Interviewer: The target is the addiction module antidote protein of the HigA family from Pseudomonadota, and the binder is a nanobody.
Target sequence: MAILREALNGMNFDDVALAGELPPVTPGEVLREEFLAPLHMSARALARDINVPPNRITDILNGDRGITAQTALKLAGRFGTSALFWMNLQVAYDLAMAEHEITHAA
Starting nanobody sequence: QVQLQESGGGLVQPGGSLRLSCAASGDVSSIALMGWYRQSPGKQRELVATILSDGITDHVYSVKGRFTISRENAKNAWYLQMNSLKPEDTGVYYCHAYLRSRESSWGQGTQVTVSS

In silico complex, binder last:
């Protein structure tokens, strides 16, 4: 059983931190920490601005939903980033989680 | 815990260049994201560019092609090369680090003024 979202949700990040390794940053953390928090923007306001359901944004922020290409295009339009930035974050995260699962599947 | 110190700001004419530096001390290896932000007079703070620990970068459209974020690991320093400066680039520039420990840190800011 190895979907990335379930692997992330099943990991104990406190244990990783105690061992001196930190978990990979999720795309939702980037959205929250580099965009929403510094700009004083709520998840609800973002959802309204890009015309998506509020739970789409909150699920991404909580790590329960990945960023799709359609969402990446909407975020790029709102924040002035490239859409590829968001897709690269998602791919890098997915690969890191898959590598972790493969390494610890034994 | 990370402390950040910006430098390199100043007064420059339109079309000129500046290089901002952000020197980090403390637990630098825990930095997951670094960003440059600016606050223009009468406006809210905005992202300018970001770089992740794995080297992924992005620049907002208003500065793409003119500004470049970079990192020098040997010096624990991040840079913002700003070319073709315009009066609208005037503001206080801040570096910001998000740590894998879920803490963040801001520098104190450096003033950039673009005027003739």
């Amino acid at each position: 059983m190895a979907i990335l979202r379930e692997a992330l949700n099943g990991m104990n990040f406190d244990d990783v931190a105690l061992a001196g390794e930190l978990p990979p940053v999720t795309p939702g953390e980037v959205l929250r920490e580099e965009f929403l928090a510094p700009l004083h923007m709520s998840a609800r306001a973002l959802a309204r601005d890009i015309n998506v359901p509020p739970n789409r944004i909150t699920d991404i922020l909580n790590g329960d939903r990945g960023i799709t290409a359609q969402t990446a295009l909407k975020l790029a339009g709102r924040f002035g980033t490239s859409a590829l930035f968001w897709m690269n974050l998602q791919v890098a995260y997915d690969l890191a989680m898959a590598e972790h699962e493969i390494t610890h599947a034994a | 815990q990370v402390q950040l110190q910006e430098s390199g700001g100043g007064l420059v004419q339109p079309g000129g260049s500046l290089r901002l530096s952000c020197a980090a001390s403390g637990d630098v290896s825990s930095i997951a994201l670094m960003g440059w932000y600016r606050q223009s007079p009468g406006k809210q703070r905005e992202l300018v560019a970001t770089i992740l620990s794995d080297g992924i970068t992005d620049h907002v459209y208003s500065v793409k092609g003119r500004f470049t974020i970079s990192r020098e690991n040997a010096k624990n320093a991040w840079y913002l090369q700003m070319n073709s400066l315009k009066p609208e680039d005037t503001g206080v520039y801040y570096c910001h680090a998000y740590l894998r420990s879920r803490e963040s840190s801001w520098g104190q800011g450096t003033q950039v003024t673009v005027s003739s």
Structures and effects alike are read from a structure prediction model's view of the interface, and no experiment has confirmed any of them. Is the first mutant, D58E with E103R and S104N, harmful or helpful to the complex with the target?

Designer: Neither; it is predicted to be roughly neutral, so the starting design stays the best design so far. Numbering simply runs along the chain shown. Asp58, in CDR2, hydrogen-bonds to the target's Ser82, both side chain and backbone, and rests against Thr81 and Phe85. Glu58 keeps all of that, plausibly because it carries the same negative charge on a slightly longer side chain. In CDR3, residue 103 has no steady contact before or after, and Asn104 only grazes the target's Glu33. Elsewhere, the binder's Ile56 loses its contact with Asn88.

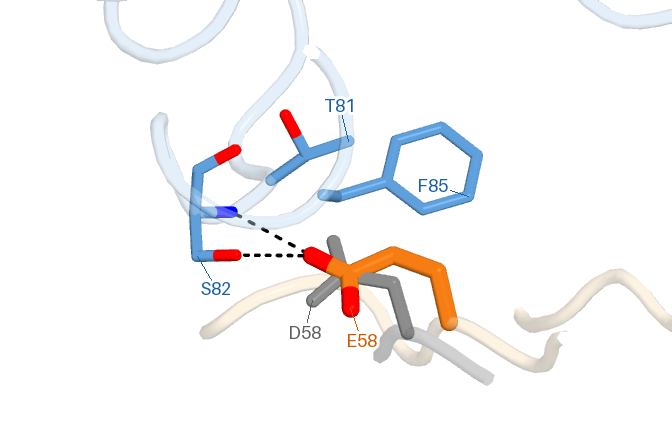
D58E beside the target's Thr81, Ser82 and Phe85, with the old side chain in gray, the new one in orange and the target in blue. In every panel, a dashed line is a polar contact in that particular model; the discussion ignores those that don't recur across predictions.

Interviewer: Next is L33R, on its own. After this substitution, does binding to the target go down?

Designer: Yes, it goes down, and the predicted drop is large. The substitution is not kept. Leu33 sits in CDR1 and packs against the target's Val30 and Glu34. With Arg33 the model no longer settles on a reliable placement for the nanobody, so there are no new contacts to interpret. A likely reason is that a long, charged side chain is a poor replacement for a compact, greasy one resting on Val30.

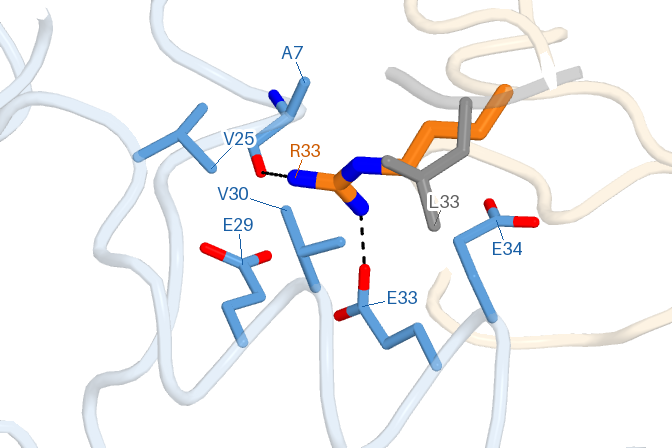
L33R near the target's Val30, Glu33 and Glu34.

Interviewer: What is the expected binding outcome of I56M?

Designer: Probably improved binding, by a clear margin, so Met56 is carried forward. Residue 56 is in CDR2. Ile56 touches the target's Phe85 and Asn88; Met56 keeps Asn88, gives up Phe85 and gains Leu89. Methionine is still nonpolar but longer and more flexible, which may help it reach Leu89. The gain isn't free: Tyr37 loses its packing on Glu34, and Asp58 loses its packing on Thr81.

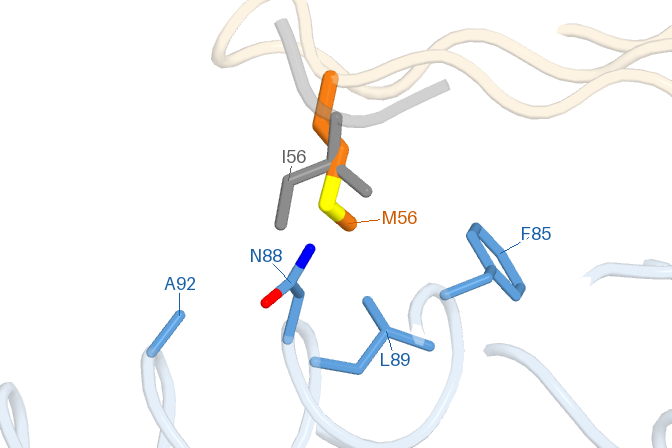
I56M near the target's Phe85, Asn88 and Leu89.

Interviewer: With Met56 in place, is the mutant G35Y, Y98W and R102T harmful or helpful to the complex?

Designer: Harmful, and strongly so by prediction; none of the three is kept. Gly35, in CDR1, only brushes the target's Glu34. The two CDR3 residues do more: Tyr98 hydrogen-bonds to Glu29 and packs on Glu33, while Arg102 forms a salt bridge with Glu29. The mutant has no dependable predicted pose. Threonine has no charge, so it cannot rebuild that salt bridge, which may contribute. Still, three changes came together, and the blame can't be divided among them.

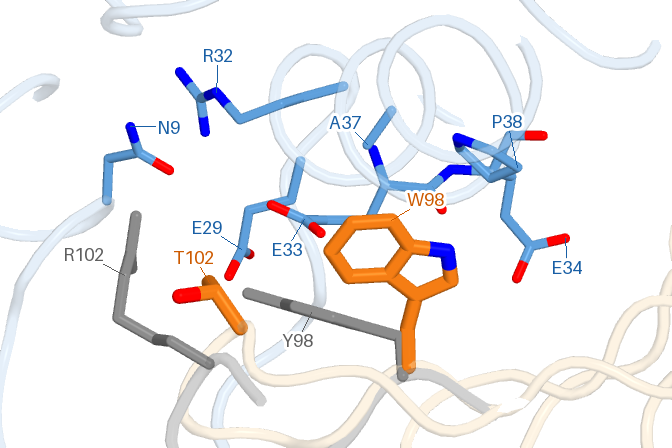
Y98W and R102T laid onto the earlier pose, near the target's Glu29, Glu33 and Glu34.

Interviewer: S104N appeared earlier in a group. Made alone, does it make binding go down?

Designer: Yes, predicted binding goes down, plainly though not drastically, and Ser104 stays. That is awkward to explain. Ser104 in CDR3 has no steady contact, whereas Asn104 gains a hydrogen bond to the target's Glu33, and Tyr37 regains its packing on Glu34. The contacts look better while the prediction gets worse, so they don't account for the result. An added hydrogen bond is no guarantee of a better design.

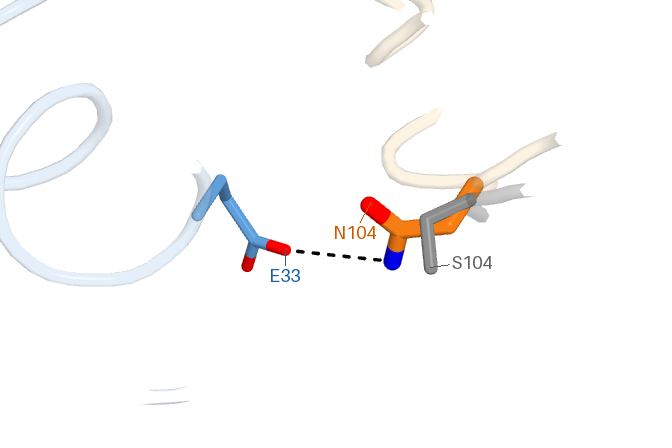
S104N beside the target's Glu33.

Interviewer: What is the expected outcome of combining L33Y, M56Y and D58W?

Designer: Probably much weaker binding, so the best design so far is unchanged. Before the change, Leu33 packs on the target's Val25, Val30 and Glu34, Met56 on Asn88 and Leu89, and Asp58 holds Ser82 while resting on Phe85. With three large aromatic rings in their place, the predicted arrangement falls apart. Tryptophan has no negative charge to stand in for Asp58, and the added bulk may be hard to house, but the mutant doesn't show which substitution matters most.

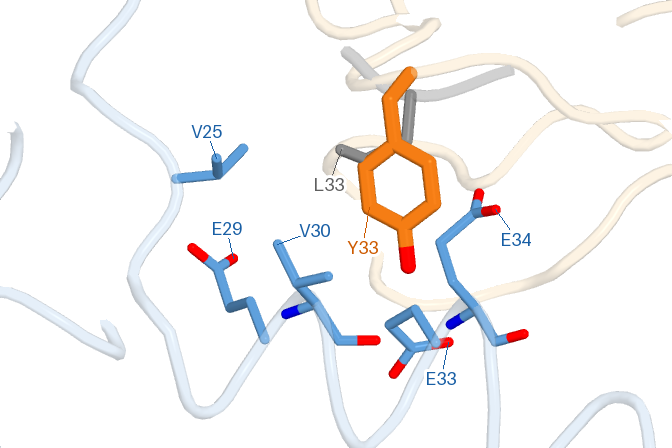
L33Y laid onto the earlier pose, near the target's Val25, Val30 and Glu34.

Interviewer: Now A32E, D54N and Y98L together. Harmful or helpful?

Designer: Helpful, by a clear predicted margin, and all three are carried forward. In CDR1, Ala32 barely reaches the target's Val25, while Glu32 packs on it. In CDR2, Asn54 makes only a marginal contact with Ala92. In CDR3, Tyr98 gives up its hydrogen bond to Glu29, and Leu98 packs on Val30, Glu33 and Glu34 instead. A nonpolar side chain plausibly suits Val30. The whole nanobody also shifts: Gln44 now bonds to the backbone of Leu39, His96 to Glu34, and Arg100 to the backbone of Leu22. Leu33 loses Val25 and Met56 loses Leu89. The credit belongs to the group.

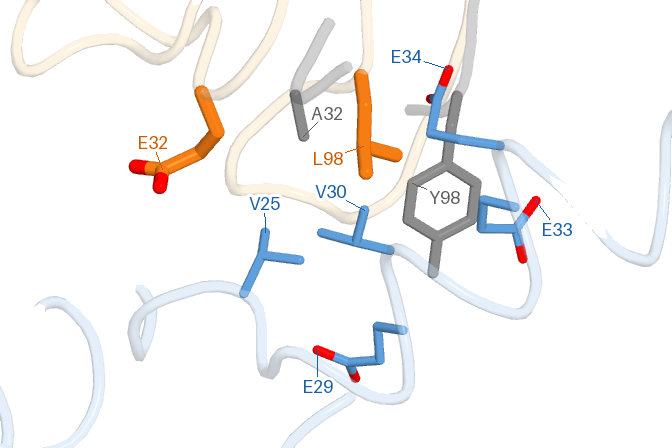
Y98L and A32E near the target's Val25, Val30, Glu33 and Glu34.

Interviewer: After D58K, L98K and R102Q on that new design, does binding go down?

Designer: Yes, a long way down by prediction, and the trio is dropped. Asp58 still holds Ser82, and Leu98 covers Val30. Arg102 is now busier: besides its salt bridge with Glu29, it hydrogen-bonds to the backbone of the target's Pro23 and Pro24 and packs on Pro23 and Val25. The mutant yields no trustworthy pose. D58K reverses a charge and R102Q removes one, so either could hurt, but they can't be separated here.

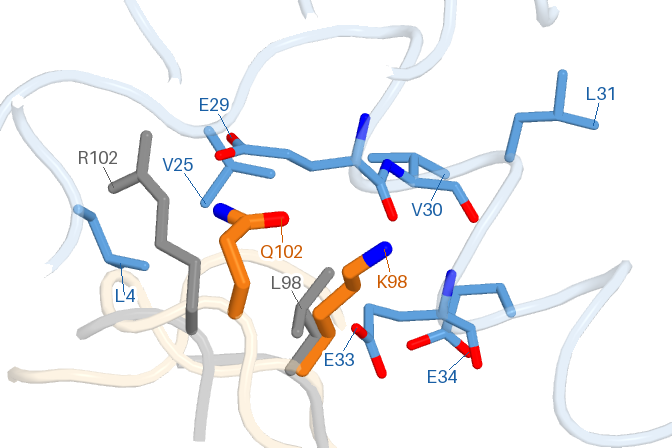
R102Q and L98K laid onto the earlier pose, near the target's Val25, Glu29, Val30 and Glu33.

Interviewer: What is expected of S29R alone?

Designer: Probably unchanged binding, so Ser29 remains. This CDR1 position has no steady contact with the target, either as serine or as arginine. The simplest inference is that the side chain lies outside the interface, where even a large change of size and charge has little to act on.

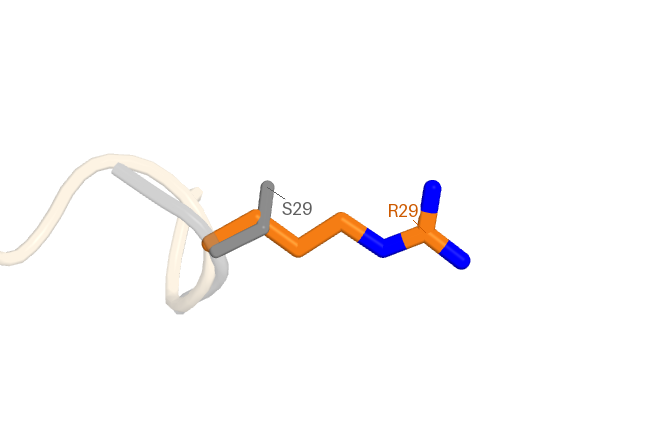
S29R, with no target residue close enough to be drawn.

Interviewer: Is the mutant L52V, D58Q and R102D harmful or helpful?

Designer: Harmful, with a large predicted loss, and the best design so far stands. Leu52, in CDR2, packs on the target's Leu89; Asp58 and Arg102 have the roles already described. No reliable pose survives. Aspartate at 102 would put a negative charge where arginine pairs with the negative Glu29, a likely source of repulsion. The other two substitutions may share the blame.

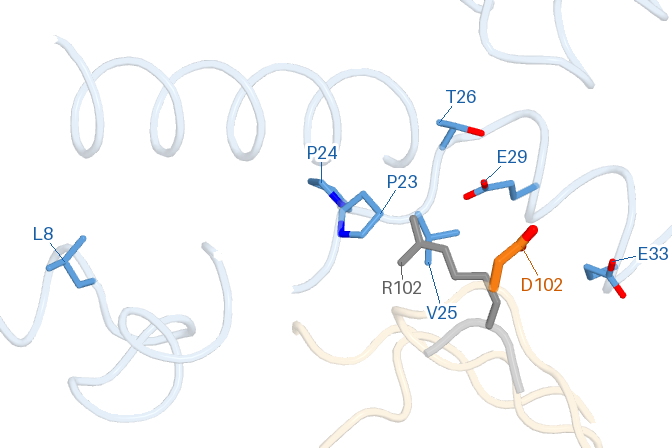
R102D near the target's Pro23, Pro24, Val25 and Glu29.

Interviewer: And L33I, D58Y and R102A: does binding go down after these?

Designer: Yes, it is predicted to fall sharply, and nothing is kept. Leu33 packs on the target's Val30 and Glu34 beforehand, and the model finds no convincing placement afterwards. Isoleucine is a mild change, while alanine removes nearly all of arginine's side chain, charge included. That makes R102A a natural suspect, alongside D58Y, but only a suspect.

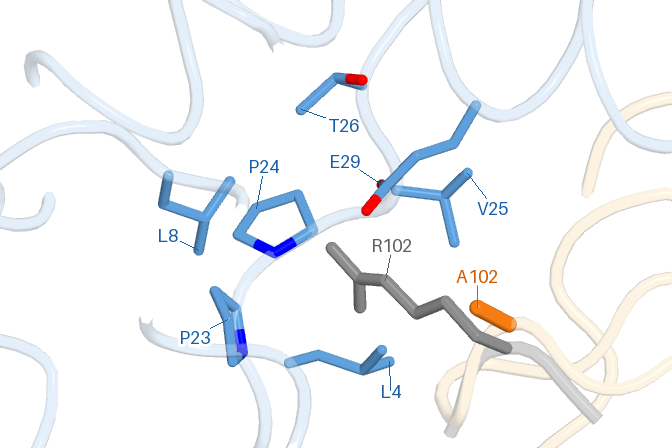
R102A laid onto the earlier pose, near the target's Pro23, Pro24, Val25 and Glu29.

Interviewer: What is the expected outcome of L99I, R100H and R102L, all in CDR3?

Designer: Probably far weaker binding, so all three are set aside. This time a shifted pose remains to be read. Arg100 had bonded to the backbone of the target's Leu22 and Pro23 and packed on Leu22, Pro23 and Pro24; His100 merely grazes Leu22 and Pro24. Leu102 still packs on Val25 and Glu29 but loses the salt bridge and the backbone bonds, as an uncharged, nonpolar side chain would. Residue 99 matters little to the contacts in either form. Gln44 also loses its bond to Leu39.

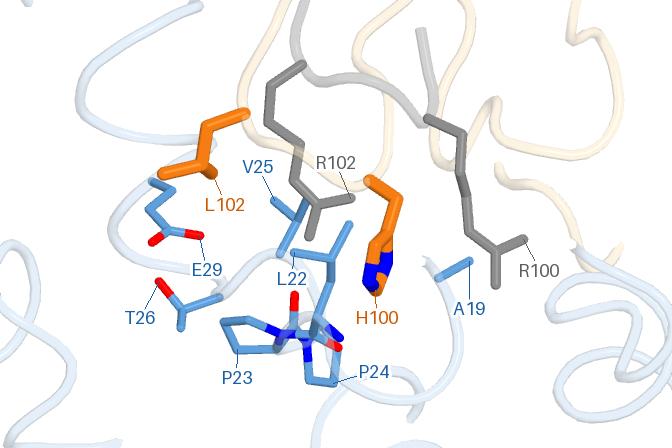
R102L and R100H near the target's Leu22, Pro23, Pro24 and Glu29.

Interviewer: Is D58M with L99W and R102G harmful or helpful?

Designer: Harmful, again by a wide predicted margin, and the best design so far is untouched. Leu99 only skims the target's Val25, but Asp58 and Arg102 are both well connected. Methionine cannot offer a charge to Ser82, and glycine has no side chain with which to reach Glu29. The pose is lost, so this remains an inference about the group.

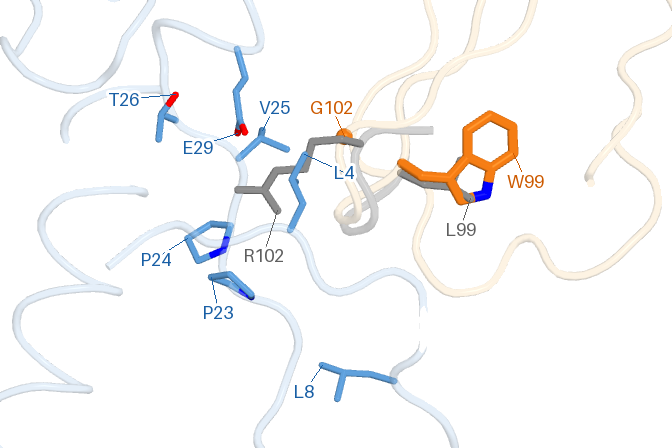
R102G and L99W near the target's Pro23, Pro24, Val25 and Glu29.

Interviewer: D58G, L98Y and S101T leave Arg102 alone. Does binding still go down?

Designer: Yes, and heavily, according to the prediction; the trio is rejected. Gly58 loses the bonds to Ser82 and barely meets Phe85, as expected without a side chain. Tyr98 returns to bonding Glu29 and packing on Glu33, but no longer touches Val30. Thr101 has no steady contact. The pose shifts: Met56 gains Phe85 and Leu89, while Arg100 loses its bonds to the backbone of Leu22 and Pro23, and Gln44 loses Leu39. So an intact Arg102 doesn't rescue this combination.

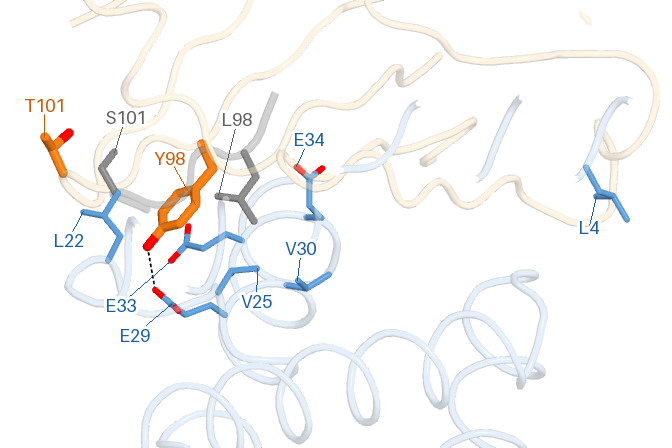
L98Y and S101T near the target's Leu22, Glu29, Val30 and Glu33.

Interviewer: What is expected of N54I, D58S and R102N?

Designer: Probably much diminished binding, so none is adopted. Asn54 has only its faint contact with the target's Ala92 to lose. Serine and asparagine are polar but uncharged, so polarity alone may not replace the charges of Asp58 and Arg102. No dependable pose remains to test that.

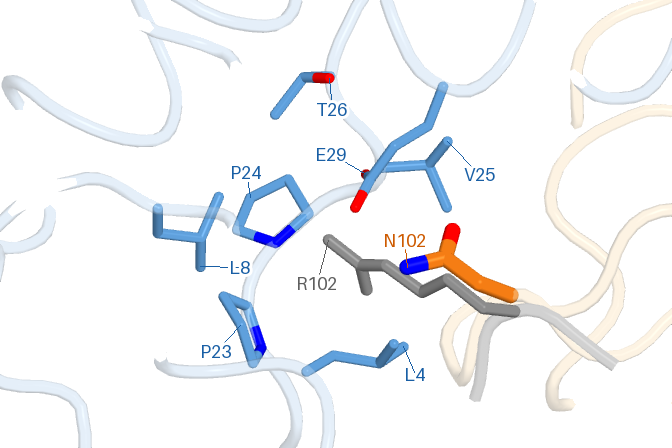
R102N laid onto the earlier pose, near the target's Pro23, Pro24, Val25 and Glu29.

Interviewer: Consider M34I, D58E and S104N together. Harmful or helpful?

Designer: Helpful, by a clear predicted margin, and all three are carried forward. Glu58 keeps both bonds to the target's Ser82 and its packing on Phe85, and adds Thr81. Asn104 bonds to Glu33, and Ile34, in CDR1, lightly touches Glu34. Nearby, Thr50 gains a hydrogen bond to Glu34, and Thr50 and Leu47 both pack on it. In exchange, Tyr37 and His96 lose bonds to Glu34's side chain, and Val60 loses Gly80. S104N looked unfavorable alone in an earlier background, so its effect may depend on its surroundings; the gain belongs to the trio.

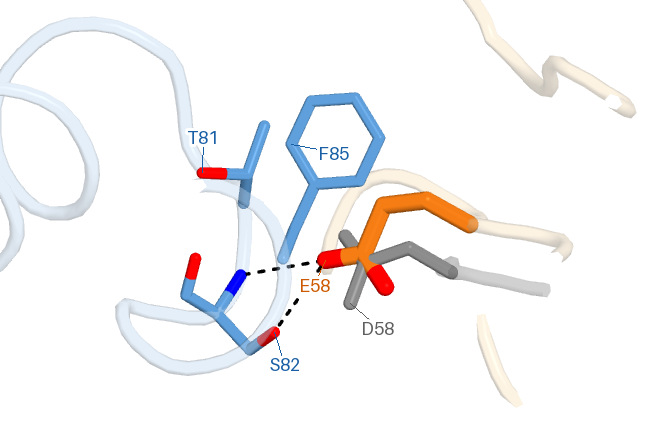
D58E near the target's Thr81, Ser82 and Phe85.

Interviewer: Which design is best overall, then?

Designer: This last mutant, predicted to be far better than the start. It carries A32E, M34I, D54N, I56M, D58E, Y98L and S104N.
Best nanobody sequence: QVQLQESGGGLVQPGGSLRLSCAASGDVSSIELIGWYRQSPGKQRELVATILSNGMTEHVYSVKGRFTISRENAKNAWYLQMNSLKPEDTGVYYCHALLRSRENSWGQGTQVTVSS

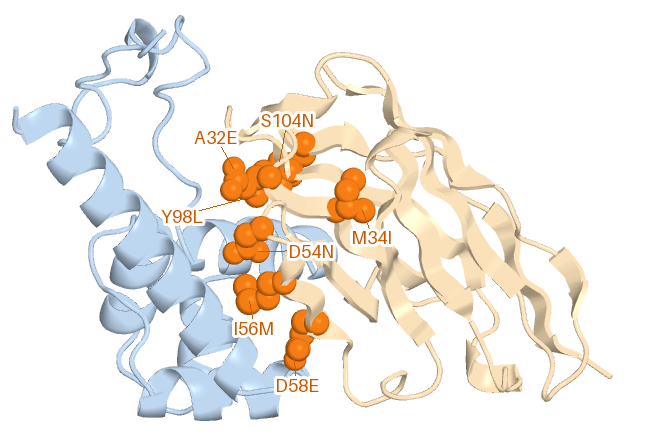
The whole complex, target in pale blue and nanobody in pale orange, with the side chains that differ from the start as orange spheres.

Interviewer: What does this target want from a binder?

Designer: The predictions favor an arginine at 102, reaching the target's Glu29 and the backbone of Pro23 and Pro24. Every replacement tried there ranks far worse, though always alongside other changes. They also favor a short acidic side chain at 58 to hold Ser82: aspartate and glutamate both serve, while the lysine, the glycine and the uncharged side chains tried all sit in failed groups.

Position 33 favors leucine against Val30 and Glu34, and arginine there is the one clear single-change failure. Position 56 favors methionine over isoleucine, near Asn88 and Leu89. Leucine at 98 and arginine at 100 belong to the best design, but their individual worth is not isolated.

What to avoid is removing the charge at 58 or 102, or putting a charge at 33. It is also unwise to count a new hydrogen bond as a gain in itself, as Asn104 shows, or to expect much from positions such as 29 that never meet the target.